# A minibinder at the surface of a Flavobacterium N-acetyltransferase

The target was an N-acetyltransferase from Flavobacterium, possibly one domain of it: MIAFPNKFVSLETERLLLKEISMQDLDFLFEIRNNEDNNRYIGRKKSSLEQVQQFITDRIEDFKAKRGIVWMIYDKESQQNIGSVCYWNFNSEAISAEIGYELASEFQGKGFMQEALSKVIDFGFNELNLQTIEAFTDEKNTASIKALEKFHFIQNTAFESDEVESLIMFTLTSTQL

Its binding site combined strands bearing aromatic side chains, neighboring helices and an acidic loop. Every structure and outcome described here was computed, not measured.

The first template, or best design so far, was a 74-residue minibinder: MELTKEQLKEYRKLVFRFLRFYLETNGISVDNIDVDDFREEFAEYTGIDIPEEEFEKLFKRAKRIYRFLEDAAQ

Structure prediction before any mutation:
Amino acid sequence: MIAFPNKFVSLETERLLLKEISMQDLDFLFEIRNNEDNNRYIGRKKSSLEQVQQFITDRIEDFKAKRGIVWMIYDKESQQNIGSVCYWNFNSEAISAEIGYELASEFQGKGFMQEALSKVIDFGFNELNLQTIEAFTDEKNTASIKALEKFHFIQNTAFESDEVESLIMFTLTSTQL
Amino acid sequence: MELTKEQLKEYRKLVFRFLRFYLETNGISVDNIDVDDFREEFAEYTGIDIPEEEFEKLFKRAKRIYRFLEDAAQ
């Protein structure tokens, strides 16, 4: 049984604070969603400010409805917003969820995403009681694939993306006793 | 009624393409789609009548892929 929390749980790592999404994140999300480097492997269109406001509203509602959890990633030293990580697409029968993540391009390659993912994966297995964590990525996104493989995700080759041929799925299963 | 493997492949593509068109046309969030209205409009637009149970599976899948591509970047 998935243990979705009634109150948002902030997380902390050595360098990072993982905080609930709010309208304080509007300018950062607007910037990242309109940055070509961050959209390279996805078909995301540039967003208006109003569309980003709606995105934030929807993600806040998702938590209240127990449909999703979005953490905004803040660097402790600079107090800058540097990205996000989330769980969504919860499946109570499979006891699974999908993990999503993004870093602003200037913060990539510094171990920040690995640090955030480590904490969120641990939360997923130990606090949410997930049995399986799933992740989509583009087959050309070698950085994302390497990150997933470091956490021992394994590609689910049974997944066939008829809609988007380059889309691949990875899974990580709990080793519970 | 169970879909053939070829029908499943075709319907996955059609439902996903129609979902993107539907959202652009109506200017609404994917989270606010009424599945019964969406199914009715899909049938009118394509001429294909997919059974309700199978259509809901196709719709949930299409939403999942849409959310990854449009909302949950990797």

## The aromatic surface and its surroundings

With R64S+Q74F, the predicted interaction suffered. Binder Arg64 had rested against target Trp88, Asn89 and Phe136 and formed salt bridges with Glu98 and Glu134. Serine, probably too small to cover that surface, only hydrogen-bonded to Asn89 and Glu98. Binder Phe74 reached target Phe55 and Cys86, but the pair still lost ground.

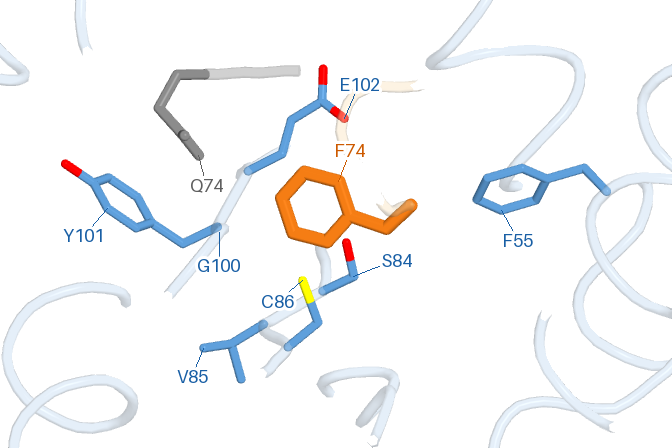
Q74F near target Phe55, Cys86 and Tyr101, with the old binder overlaid on the new pose (old side chain gray, new orange, target residues blue). Dashes in these pictures mark polar contacts in a single prediction; only those that persist from model to model count as bonds in the text.

The R12F+F68K changes hurt predicted binding badly. They removed binder Arg12's salt bridge to target Asp162 and put a charge where binder Phe68 had met target Phe136 and Leu167. Either could have been costly, but the mutant could not be placed reliably.

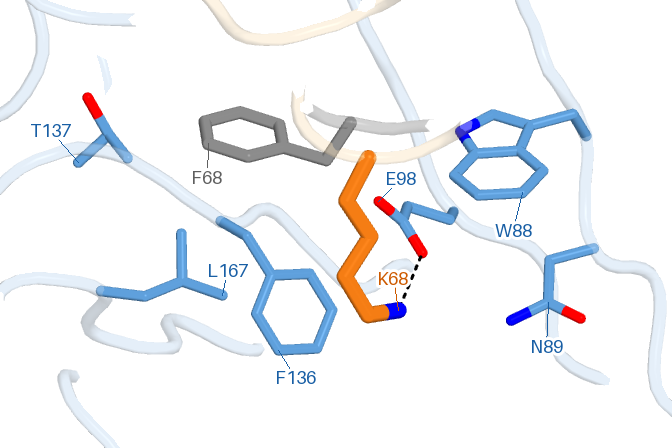
F68K beside target Trp88, Phe136 and Leu167.

Once K13R+R61Y+D71F was made, the modelled interaction was severely undermined. Binder Lys13 had touched target Asp162, while binder Arg61 and Asp71 had paired with target Glu163 and Arg33. Aromatic rings cannot supply those salt bridges, though no dependable structure emerged to confirm the cause.

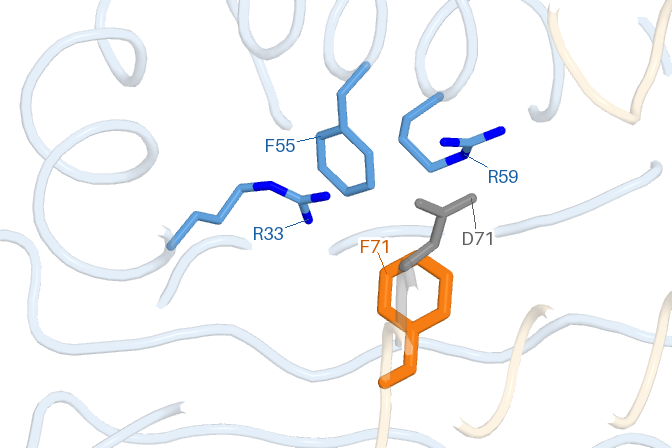
D71F overlaid on the earlier pose, near target Arg33, Phe55 and Arg59.

The R12F+R67D+F68Y mutant was expected to bind far less avidly than the template, and its placement was uncertain. Besides losing binder Arg12 and adding a hydroxyl to Phe68, it put an acid where binder Arg67 had paired with target Asp62, possibly turning attraction into repulsion.

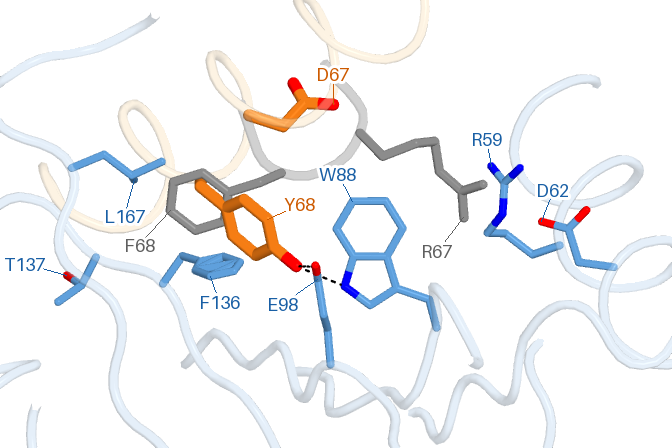
R67D+F68Y among target Arg59, Asp62, Trp88 and Phe136.

Set against the template, F16I+R64M+E70V was a much weaker predicted binder. Binder Phe16 had touched target Glu163, and binder Glu70's backbone had bonded to target Arg33. Methionine could not reproduce binder Arg64's polar contacts, but without a trustworthy complex, blame could not be assigned.

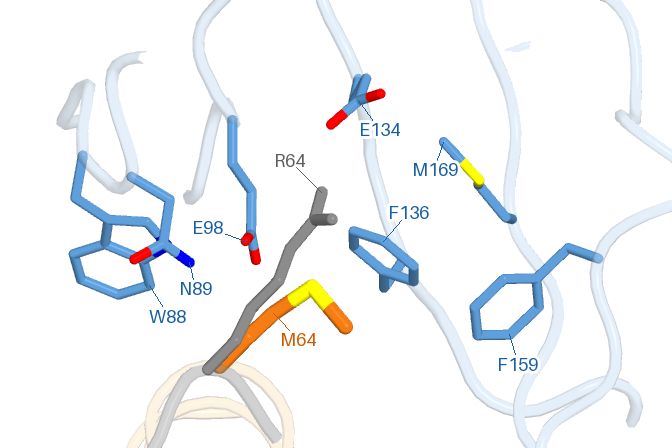
R64M near target Trp88, Glu98, Glu134 and Phe136.

## The acidic loop and the binder's third helix

The computed interaction benefited from R61K+A72G, which became the template. Binder Lys61 kept arginine's bonds to target Glu163 and the Glu160 backbone while adding contact with Phe159. Binder residue 72 went from grazing target Trp88 to grazing Tyr101 and its surroundings, perhaps because glycine freed the tail. Binder Arg12 also gained a salt bridge to target Glu160.

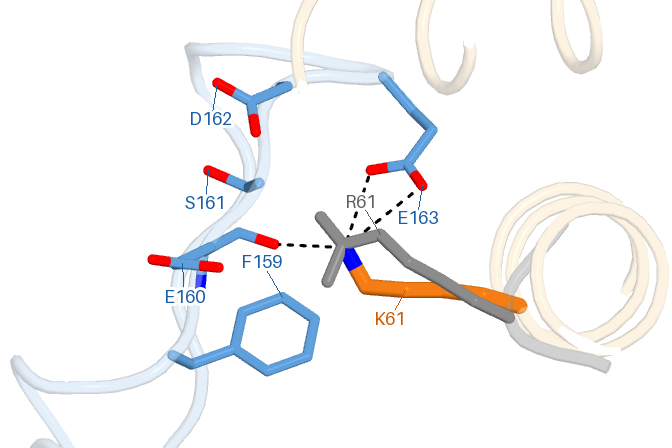
R61K beside target Phe159, Glu160 and Glu163.

The E70Q+D71L changes hurt predicted binding. Binder Leu71 extended aspartate's contact with target Phe55 to Arg59, Cys86 and Trp88, while binder residue 70 shifted from target Arg44 to Phe55. Salt bridges to target Glu160 and Lys45 disappeared elsewhere, which may have outweighed the added packing.

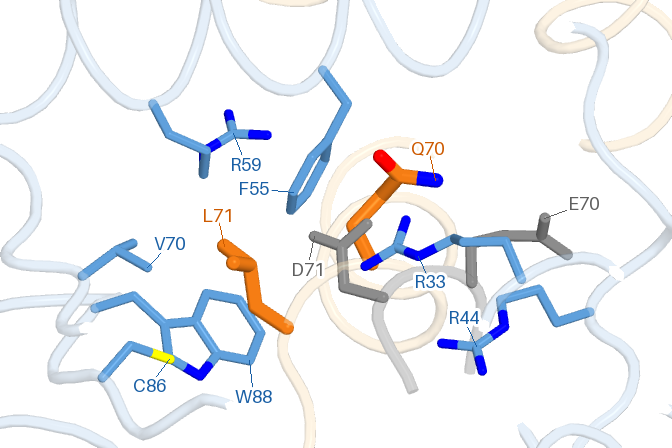
E70Q+D71L among target Arg33, Arg44, Phe55 and Trp88.

Making R67I+F68D greatly undermined the modelled interaction, leaving no credible arrangement. Isoleucine could not keep binder Arg67's bridge to target Asp62, and aspartate probably suited target Phe136 and Leu167 poorly, since burying a charge costs it its water.

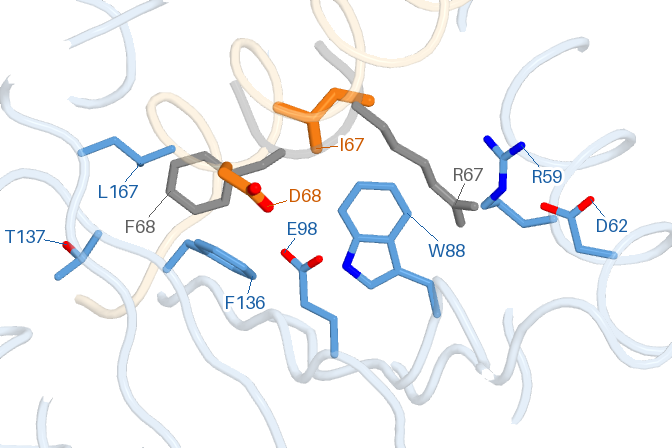
R67I+F68D near target Asp62, Trp88, Phe136 and Leu167.

The R64H+E70Q mutant was predicted to bind much less avidly than the template. Binder His64 still lay against target Trp88 and Phe136, but hydrogen bonds to Asn89 and Glu98 replaced arginine's salt bridges. Binder Gln70 kept glutamate's contacts, while binder Arg12 lost target Glu160. These shifts did not clearly explain so large a drop.

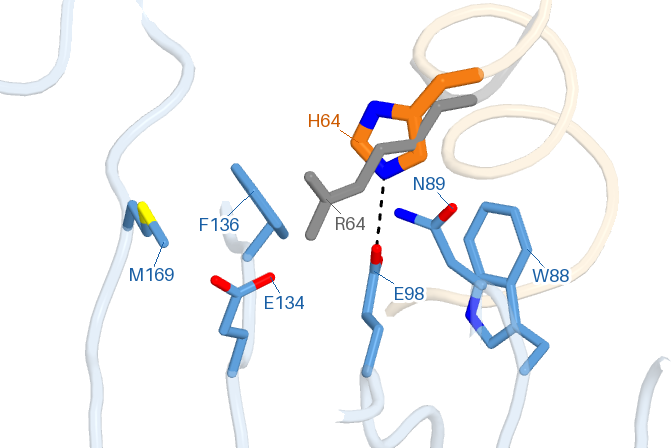
R64H beside target Trp88, Asn89, Glu98 and Phe136.

Compared with the template, E24D+E70P was a far weaker binder in the prediction, with no reliable placement. Shortening binder Glu24 may have broken its bridge to target Lys45. Proline, lacking a backbone NH, may have distorted the helix where binder Glu70 had met target Arg33 and Arg44.

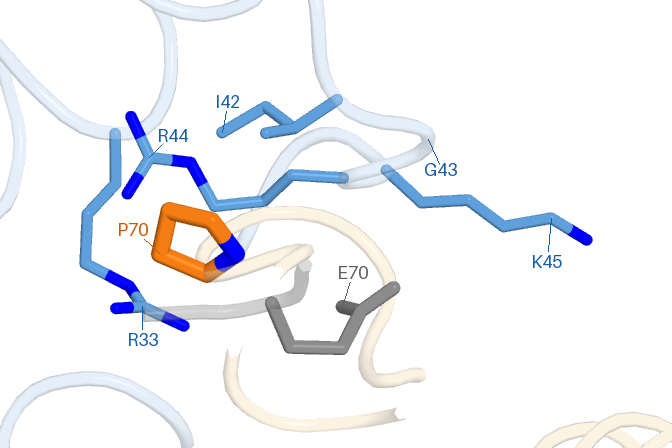
E70P overlaid on the earlier pose, near target Arg33 and Arg44.

## The binder's tail and the target's strands

The predicted interaction benefited from F68I+D71L+Q74N, and this mutant became the template. Binder Ile68 kept target Phe136 and Leu167, binder Leu71 kept target Phe55, and both gained target Trp88. Binder Asn74 retained glutamine's backbone pairing with target Tyr101 and added hydrogen bonds to Asn141 and the Asn38 backbone. Aliphatic packing and a polar tip plausibly matched these surfaces. D71L had also appeared in a losing mutant, so its company mattered.

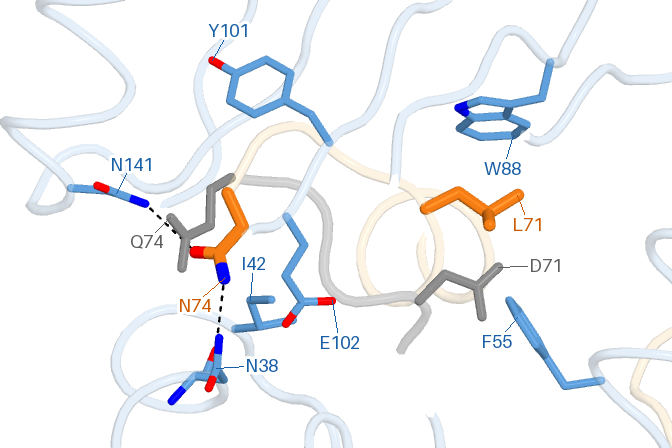
D71L+Q74N among target Asn38, Phe55, Trp88, Tyr101 and Asn141.

The R64Y+R67Q changes helped computed binding and were carried forward. In the template, binder Arg64 had only bridged to target Glu98; tyrosine hydrogen-bonded to that acid and also covered Trp88 and Phe136. Binder Gln67 stayed against target Trp88 without holding a positive charge beside Arg59. Better packing and less repulsion may both have contributed.

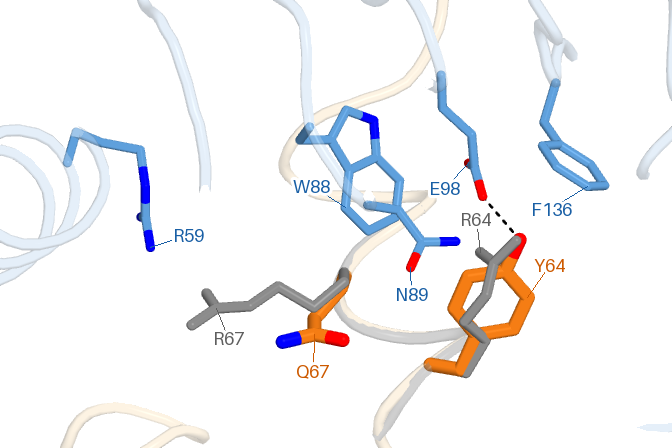
R64Y+R67Q near target Arg59, Trp88, Glu98 and Phe136.

## The flanking loops and helices

Once R20E+K61A+L69T was made, the modelled interaction weakened. Binder residue 20 traded a hydrogen bond to target Gly43's backbone for contact with Lys45, and binder Ala61 lost the bridge to target Glu163. Binder Thr69 still touched target Ile42, so the lost polar bonds seemed the likelier cause.

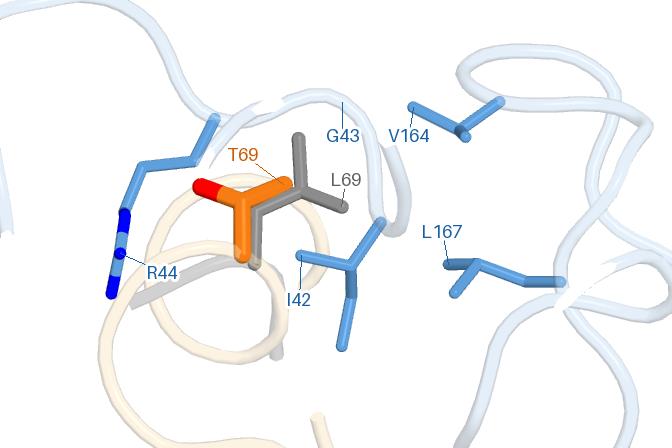
L69T beside target Ile42, Gly43 and Arg44.

The R12M+L71I mutant was expected to bind far less avidly than the template. Binder Met12 lost arginine's bridge to target Asp162. Binder Ile71 kept target Trp88 but lost Phe55 and Cys86, suggesting that side-chain shape mattered as well as hydrophobicity.

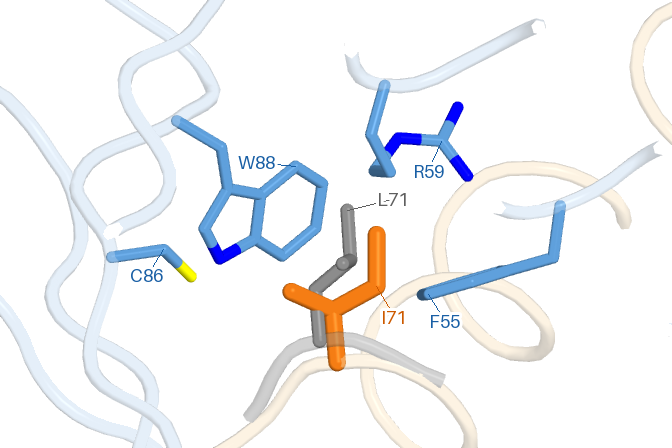
L71I near target Phe55, Cys86 and Trp88.

Against the template, R12F+E70Q was a much weaker predicted binder. Binder Phe12 touched target Glu163 but gave up Asp162, and binder Gln70 offered target Arg33 hydrogen bonds in place of a salt bridge. Both changes removed a complementary charge, which probably contributed.

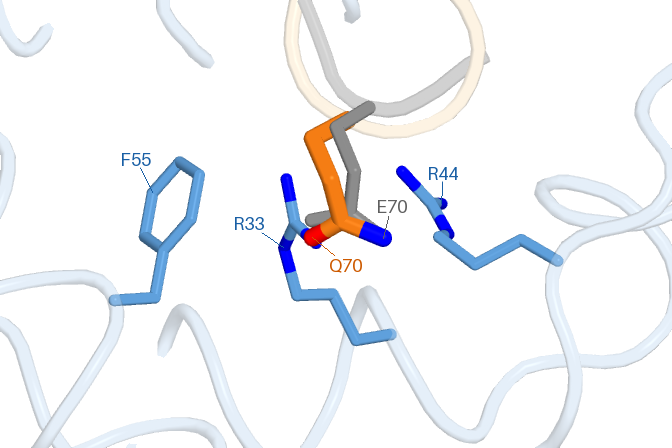
E70Q beside target Arg33, Arg44 and Phe55.

With I65S+A73M, the computed interaction suffered heavily. Binder Ser65 lost isoleucine's contacts with target Val164 and Leu167. Binder Met73 found new packing but lost alanine's backbone bonds to target Phe136 and Thr137, and binder Gly72 no longer paired with target Tyr101. The extra bulk may have displaced the tail.

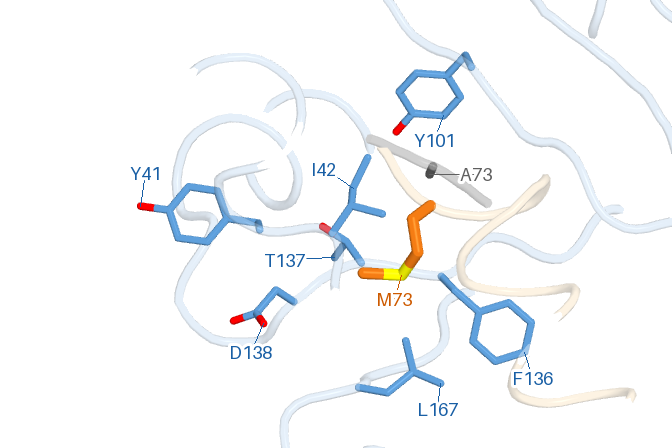
A73M among target Ile42, Phe136, Thr137 and Leu167.

The R20E+I65Y+A73E changes hurt predicted binding. Binder Glu20 lost the bond to target Gly43, while binder Tyr65 exchanged target Val164 for Phe159 and Ser161. Binder Glu73 touched only target Ile42, and several of the tail's hydrogen bonds vanished, again suggesting little room at that position.

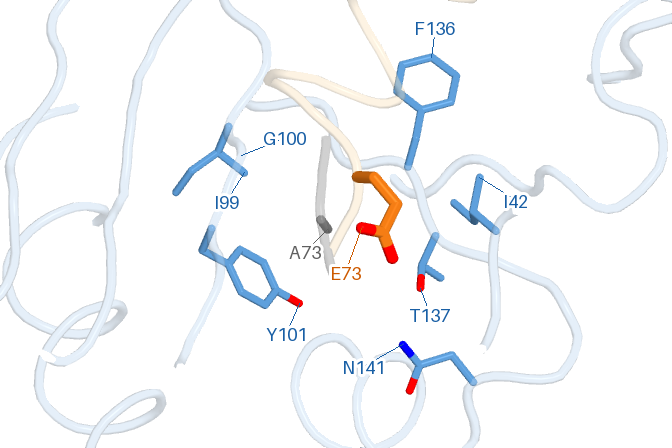
A73E near target Ile42, Tyr101, Phe136 and Thr137.

## The whole interface

The best design combined R61K+R64Y+R67Q+F68I+D71L+A72G+Q74N and was predicted to bind far better than the start, with a confidently modelled interface: MELTKEQLKEYRKLVFRFLRFYLETNGISVDNIDVDDFREEFAEYTGIDIPEEEFEKLFKKAKYIYQILELGAN

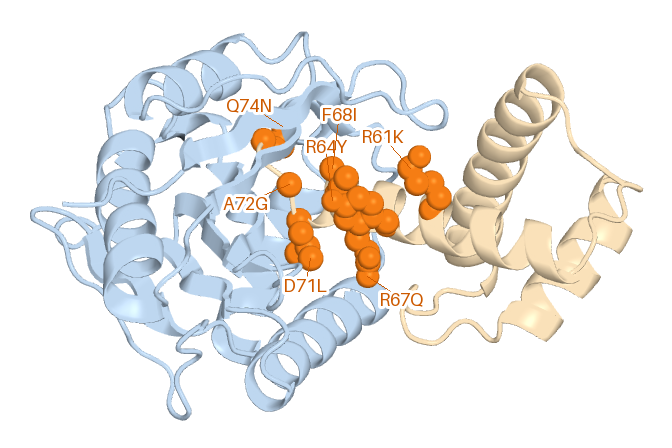
The final complex, with the target pale blue, the binder pale orange and side chains that differ from the start as orange spheres.

No change was tested alone, so the preferences at individual positions remain inferences. At the center, the predictions favored binder Tyr64, Ile65, Ile68 and Leu71 against target Phe55, Trp88, Phe136 and Leu167: aliphatic side chains beside a ring able to hydrogen-bond to target Glu98. Neutral binder Gln67 suited the neighborhood of target Arg59. In the binder's tail, they favored small Gly72 and Ala73, whose backbones bonded to the target's strands, followed by polar Asn74.

Around that center, the predictions favored complementary charges: binder Arg12 and Lys61 facing target Asp162 and Glu163, and binder Glu70 facing target Arg33. Every mutant that replaced binder Arg12 or Glu70 fared worse. They also disfavored binders carrying a charge at position 68, serine at 65, isoleucine at 71 or a long side chain at 73.